# Reshaping a minibinder against a Defence against restriction A domain

The binder covers a surface of helices, strands and loops, where aromatic rings lie among charged side chains. That surface belongs to a Defence against restriction A C-terminal domain-containing protein from Bacillota. Every structure and every shift in binding described here comes from computation, not experiment.

Target sequence: MDKNQGYAILKVVMLENGRGFALGECPRAPEPFVTWACYDDEHGRRQYEWGHYGSDREALARDLTERVEDYQQQFSVKVAWVEEPGLYKYYSTQRPVDIGTFPKPSHNAPDEIVNYDQRVPVEGGAFLAWGHLTYTRPLSEKDMADYELRPSKDNPAVGKRMERKPSISRQMQEAGRQAPPSHKREAPDRGER

Starting binder, 63 residues: MREEVKRLLSELEELGKDDDEEASFFIFMLKQYLRDPDKPHDDDRPELKEIIEFIKELKRRRQ

The predicted pose of the binder on its target:
Amino acid sequence: MDKNQGYAILKVVMLENGRGFALGECPRAPEPFVTWACYDDEHGRRQYEWGHYGSDREALARDLTERVEDYQQQFSVKVAWVEEPGLYKYYSTQRPVDIGTFPKPSHNAPDEIVNYDQRVPVEGGAFLAWGHLTYTRPLSEKDMADYELRPSKDNPAVGKRMERKPSISRQMQEAGRQAPPSHKREAPDRGER
Amino acid sequence: MREEVKRLLSELEELGKDDDEEASFFIFMLKQYLRDPDKPHDDDRPELKEIIEFIKELKRRRQ
Repeated sequence: MDKNQGYAILKVVMLENGRGFALGECPRAPEPFVTWACYDDEHGRRQYEWGHYGSDREALARDLTERVEDYQQQFSVKVAWVEEPGLYKYYSTQRPVDIGTFPKPSHNAPDEIVNYDQRVPVEGGAFLAWGHLTYTRPLSEKDMADYELRPSKDNPAVGKRMERKPSISRQMQEAGRQAPPSHKREAPDRGER
Repeated sequence: MREEVKRLLSELEELGKDDDEEASFFIFMLKQYLRDPDKPHDDDRPELKEIIEFIKELKRRRQ
């Protein structure tokens, strides 16, 4: 489970242009719930910004939806995928699932690892599996192929996320070799890990 | 904080007339902030600092 500024990230909606919005919770904070805008930086790390804070979970869940819908309306982008702990289930069709024999993509460790004692029918008998994994974020086609994983039919649809165009901010960081070095741009004073 | 946000929004709208995606995103976020006047906000917000640096770079590129 990802965290930002002590808030556990409960849900993220990623859009096709690389922007996203997240819902977080920290029960001990004065304002236990937050929504953030988010994106993945050049190192693949999720960055969170522009927080809306509140004490009512349902109000902040609505705020997440509204922020996403407002963004989609203005920028004409589709949802690429949703992230939620345990949301994506994948069956190991050819072998038992053990530690070290499944994908561990950056920032997307499995939430659950389940070995069955034998190969059993799954998905209403559609195929046989030795076990399953669950993930917060969808696995790539390459990881599914490499580890012979078959997605559950109940997994959310996954669109393609386009690489973001170079931004002035990103160009400034990449061009630091031209300007005096000031490599504090990814510094964690914004609560990022 | 609200007066600083209004000032940055005005400046960005003047400079960001081009179809710049990052400028459009910052304009969107500042407008969204102004629609929520009663939520607590820190005065030393890192997002505003990022926008300030973006504006400086945008001015540099336009000469």

The binder's second helix sets Phe25 and Phe28 against the target's Tyr71, while its Met29, Leu30, Glu47 and Ile51 gather around the target's Trp50. Each variant changes the binder and is compared with the baseline, the best design so far.

## 1. What happens with aspartate in place of Glu50 and methionine in place of Phe54?

Predicted binding is reduced, and no reliable pose emerges. Both changes lie in the binder's third helix. Aspartate keeps the negative charge that sat near the target's Glu49. Phe54 had no steady target contact, so any role it plays may be structural.

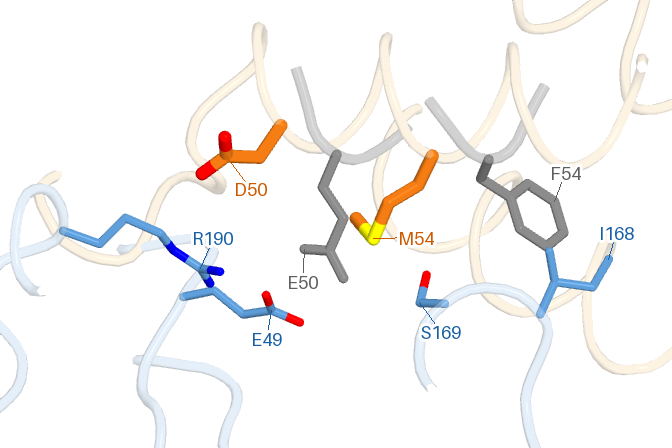
Aspartate 50 and methionine 54, overlaid on the earlier pose near target Glu49 and Arg190, with old side chains gray, new ones orange and target residues blue. In every panel, a dashed line is a polar contact in that particular model; the discussion ignores those that don't recur across predictions.

## 2. What about methionine in place of Glu21 and glycine in place of Phe54?

This variant ranks lower, again without a dependable pose. Neither original residue held the target steadily, so contacts offer no explanation. Flexible glycine may weaken the third helix.

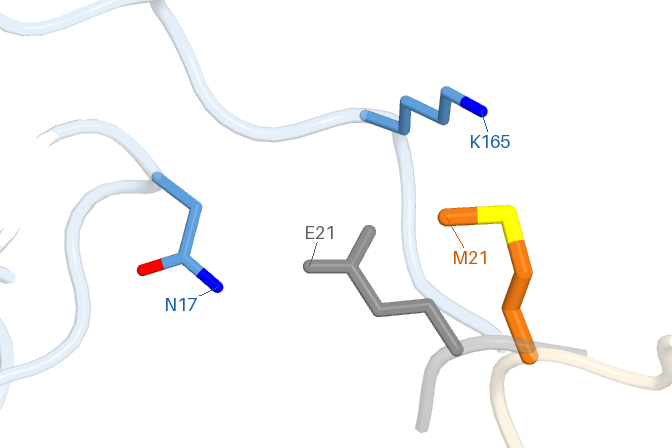
Methionine 21, overlaid on the earlier pose near target Asn17 and Lys165.

## 3. How does leucine fare in place of both Phe25 and Phe28?

Predicted binding is essentially unchanged. Leu25 only grazes the target's Arg19, Tyr71 and Phe75, while Leu28 keeps Asp70, Tyr71 and Phe75 but loses Gln74. New contacts in the shifted pose, including the binder's Leu48 against the target's Trp50, may compensate. The starting design remains the baseline.

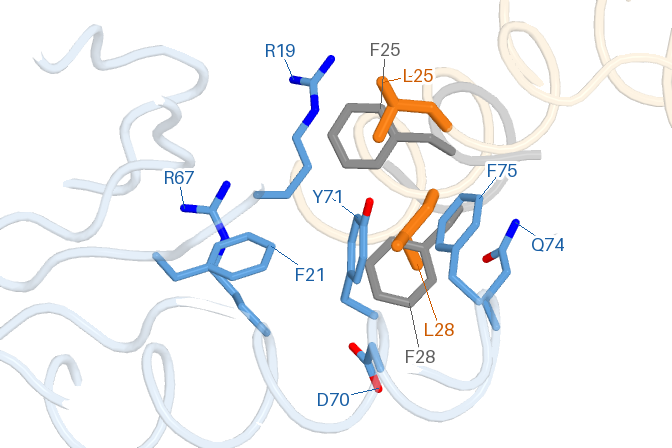
Leucines 25 and 28 near target Arg19, Tyr71 and Phe75.

## 4. What follows from phenylalanine in place of Glu47 and tyrosine in place of Phe54?

The variant is less likely to bind, by the model, and its pose is uncertain. Glu47, in the third helix, hydrogen-bonded to the backbone of the target's Trp50, which a phenylalanine side chain cannot do. Every variant altering Phe54 has also lacked a reliable pose, so either change could matter.

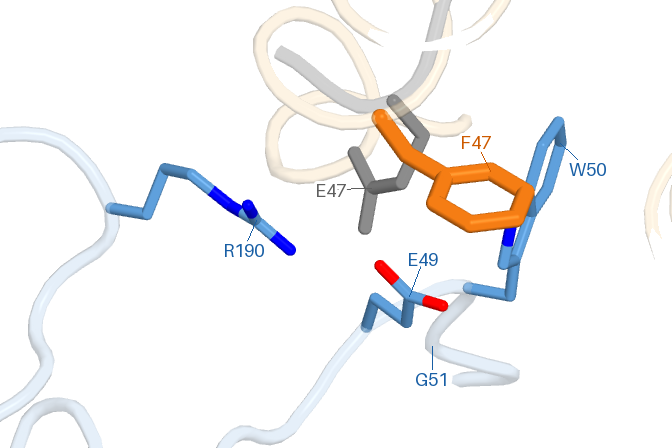
Phenylalanine 47, overlaid on the earlier pose near target Glu49 and Trp50.

## 5. And aspartate in place of Tyr33, with phenylalanine in place of Asp36?

This variant scores far above the baseline and replaces it. In the binder's loop, Asp36 only brushed the target's His52, whereas Phe36 rests against His52, Tyr53, Leu60 and Asp63. A broad, nonpolar ring plausibly suits these aromatic and aliphatic neighbours. Asp33 also meets the target's Trp50, where Tyr33 had no steady contact, so the credit cannot be divided.

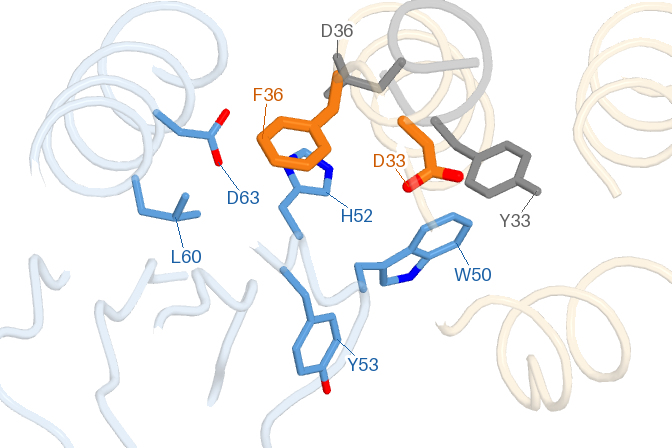
Aspartate 33 and phenylalanine 36 with target Trp50, His52, Tyr53, Leu60 and Asp63.

## 6. What comes of leucine in place of Phe25 and tyrosine in place of Glu47?

The pair is predicted to diminish binding. Leu25 loses the target's Tyr71 and only skims Arg19 and Phe75. Tyr47 touches the target's Trp50 but lacks the backbone hydrogen bond. Since Leu25 was tolerated in variant 3, position 47 is the likelier cause.

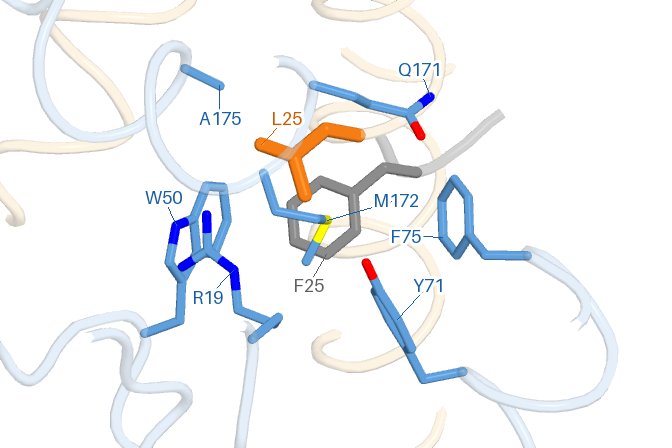
Leucine 25 near target Arg19, Tyr71 and Phe75.

## 7. How about isoleucine in place of Glu47 and methionine in place of Glu50?

The variant ranks lower. Met50 removes a like-charge pairing with the target's Glu49 and reaches its Arg185. Ile47 still lies against the target's Trp50, but gives up the hydrogen bond and the contact with Glu49, which may outweigh any electrostatic relief.

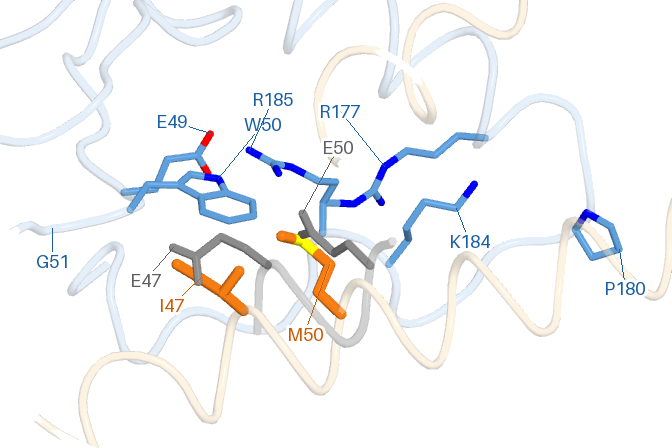
Isoleucine 47 and methionine 50 near target Glu49, Trp50 and Arg185.

## 8. What does lysine in place of Met29 do, alongside glycine in place of His41?

Predicted binding is sharply reduced. Lys29 still touches the target's Trp50 but brings a positive charge close to its Arg67, a probable repulsion. In the binder's loop, Gly41 loses histidine's contact with the target's Tyr53.

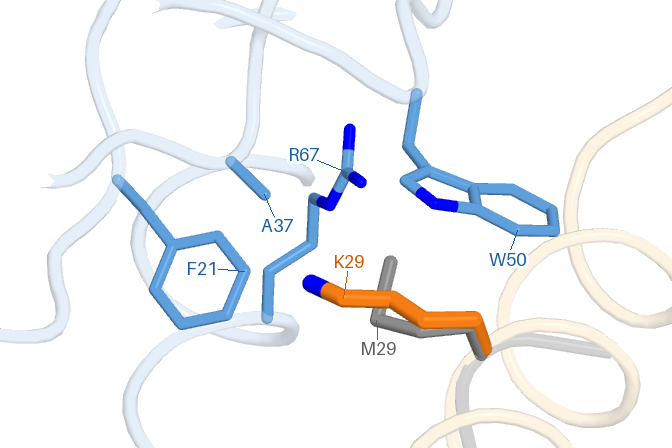
Lysine 29 near target Trp50 and Arg67, with the old binder overlaid on the new pose.

## 9. What of phenylalanine in place of Leu30 and isoleucine in place of Phe36?

This variant scores far below the baseline. Phe30 meets the target's Trp50, as leucine did. Ile36, however, keeps only the target's His52, losing Tyr53, Leu60 and Asp63. Being nonpolar seems insufficient here: a short, branched side chain cannot span what the ring covered.

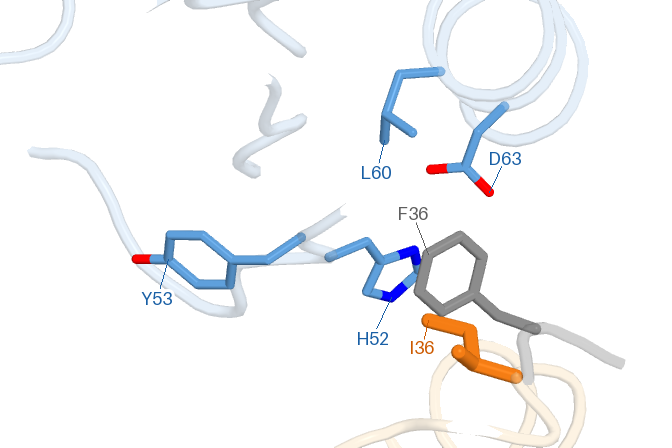
Isoleucine 36 near target His52, Tyr53, Leu60 and Asp63.

## 10. Where do glutamine in place of Leu30 and arginine in place of Lys39 lead?

Predicted binding is about the same, and the baseline stays. Gln30 retains contact with the target's Trp50, while loop position 39 remains unengaged. The binder's Glu47 loses its hydrogen bond, but its Asp20 gains a salt bridge to the target's Arg177, perhaps an even trade.

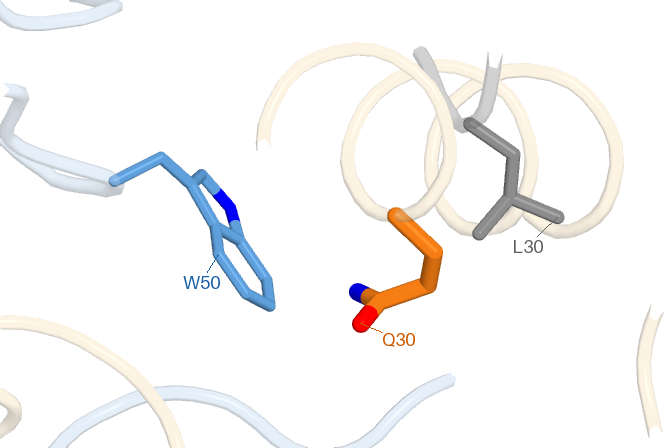
Glutamine 30 beside target Trp50.

## 11. What happens with leucine in place of Glu21 and lysine in place of Phe28?

The variant is much less likely to bind, by the model, and adopts a different pose. Lys28 forms a salt bridge with the target's Asp70 but abandons Tyr71, Gln74 and Phe75, and Leu21 merely grazes Gln74. A charge pair appears to be a poor substitute for nonpolar packing here.

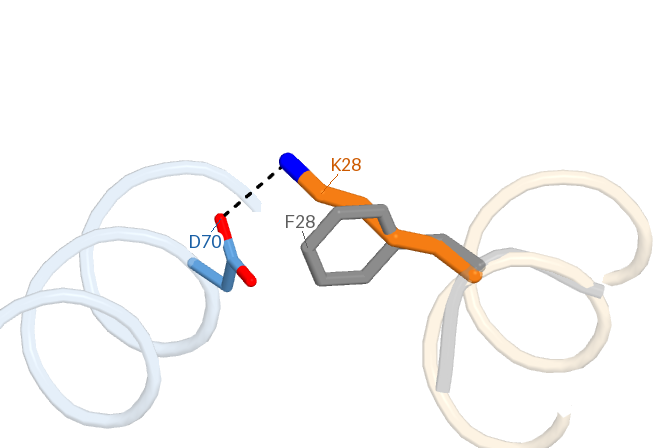
Lysine 28 and target Asp70, with the old binder overlaid on the new pose.

## 12. How do leucine in place of Phe28 and methionine in place of Glu50 compare?

They rank level with the baseline, which is kept. Leu28 holds the target's Asp70, Tyr71 and Gln74, though not Phe75, suggesting again that this position can do without a ring. Met50 has no steady contact, and removing its predecessor's charge brings no evident gain.

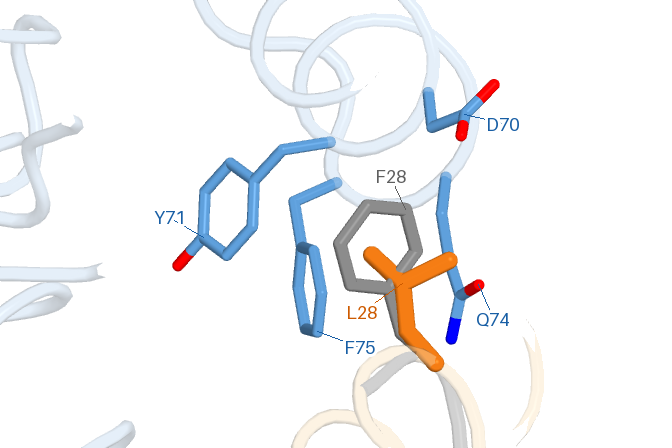
Leucine 28 near target Asp70, Tyr71, Gln74 and Phe75, with the old binder overlaid on the new pose.

## 13. What about methionine in place of Gln32 and histidine in place of Glu50?

Predicted binding is greatly reduced. Gln32, in the second helix, hydrogen-bonded to the target's Arg67, including its backbone. Met32 lies against Arg67 and Asp70 without those bonds, and a long, greasy side chain may sit poorly among such charges. His50 has no steady contact, though it could contribute.

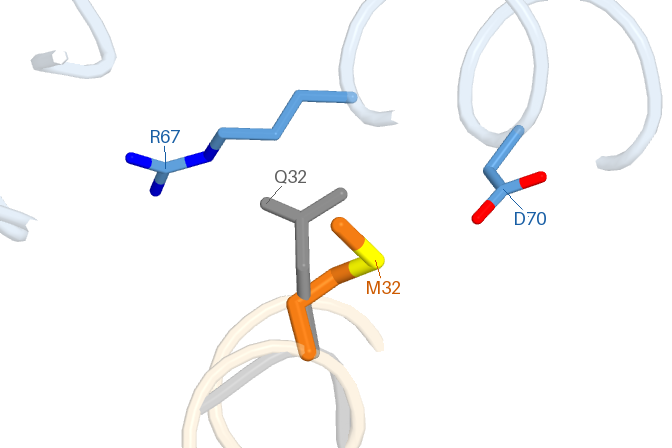
Methionine 32 near target Arg67 and Asp70, with the old binder overlaid on the new pose.

## 14. What results from aspartate in place of Ser24 and lysine in place of His41?

Predicted binding holds roughly steady, so the baseline stands. Asp24 has only a faint contact with the target's Phe75, and Lys41 lets go of its Tyr53. Both contacts seem dispensable, which points toward Lys29 as the trouble in variant 8.

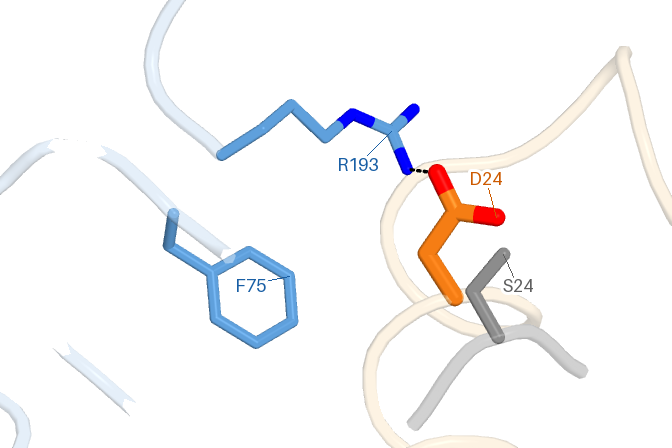
Aspartate 24 near target Phe75 and Arg193.

## 15. And methionine in place of Phe26, with phenylalanine in place of Glu47?

The variant ranks far lower. Position 26 has no steady target contact before or after. Phe47 lies against the target's Glu49 and Trp50 without the hydrogen bond, and the binder's Phe36 slips off the target's Tyr53. Added bulk at 47 apparently cannot replace glutamate's polar grip.

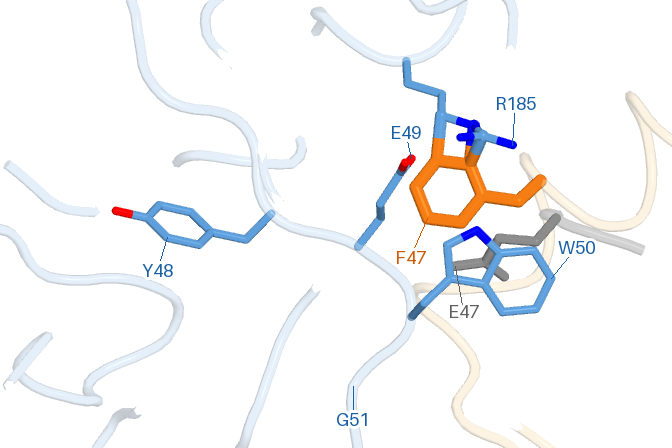
Phenylalanine 47 near target Glu49, Trp50 and Gly51.

## 16. What follows from aspartate in place of Ser24 and asparagine in place of Met29?

The pair is predicted to diminish binding severely. The target's Phe75 and Trp50 remain in contact with positions 24 and 29, respectively. Because Asp24 was tolerated in variant 14, suspicion falls on Asn29, whose short, polar side chain probably complements tryptophan less well than methionine does.

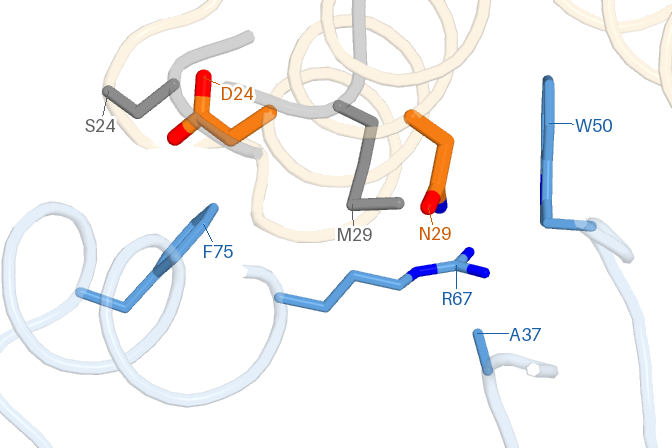
Aspartate 24 and asparagine 29 near target Phe75, Trp50 and Arg67.

## 17. How do serine in place of Gln32 and threonine in place of Pro40 fare?

Predicted binding is improved, and this becomes the baseline. Ser32 gives up the hydrogen bonds to the target's Arg67, and Thr40 trades contact with its Glu31 for light touches on Gly51, His52 and Tyr53. The gain may lie nearby: the binder's Lys39 now makes a backbone-to-backbone hydrogen bond with the target's Tyr53, and its Arg45 bonds to the target's Gly51 backbone and leans on Trp50. A smaller residue at 32, or a loop freed of proline, could allow this fit.

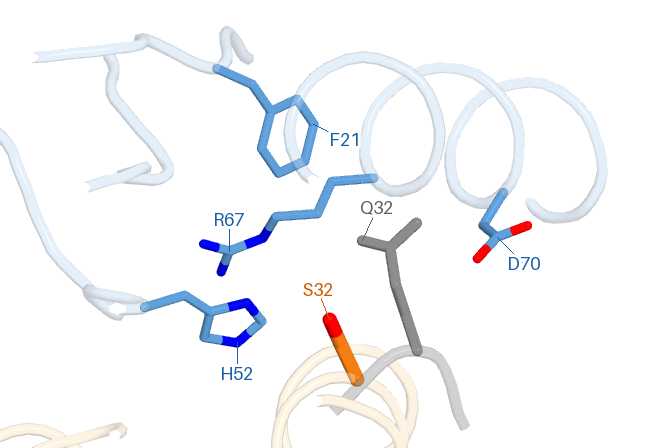
Serine 32 near target Phe21, His52, Arg67 and Asp70.

## What this target wants

The best design is variant 17, carrying Ser32, Asp33, Phe36 and Thr40. It ranks far above the start, with a confidently predicted interface.

Final binder: MREEVKRLLSELEELGKDDDEEASFFIFMLKSDLRFPDKTHDDDRPELKEIIEFIKELKRRRQ

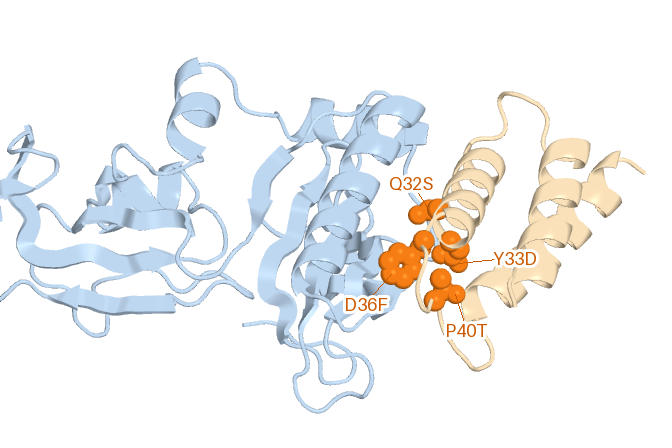
The final complex, target pale blue and binder pale orange, with side chains that differ from the start as orange spheres.

Because changes came in pairs, individual roles remain inferences. The predictions favor an aromatic ring at binder position 36, covering the target's His52, Tyr53, Leu60 and Asp63. They favor nonpolar side chains at 25 and 28 beside the target's Tyr71 and Phe75, with leucine tolerated at 28.

Around the target's Trp50, they favor the binder's Met29, Glu47 with its backbone hydrogen bond, and Asp33, which finally also bonds to the target's His52. Small, polar Ser32 paired with Thr40 ranks well, while positions 24, 30 and 41 accept some variation.

The predictions argue against lysine at 28, lysine or asparagine at 29, methionine at 32, isoleucine at 36, and aromatic or nonpolar replacements for Glu47. They also favor leaving the binder's Phe54 alone, although it has no steady contact with the target.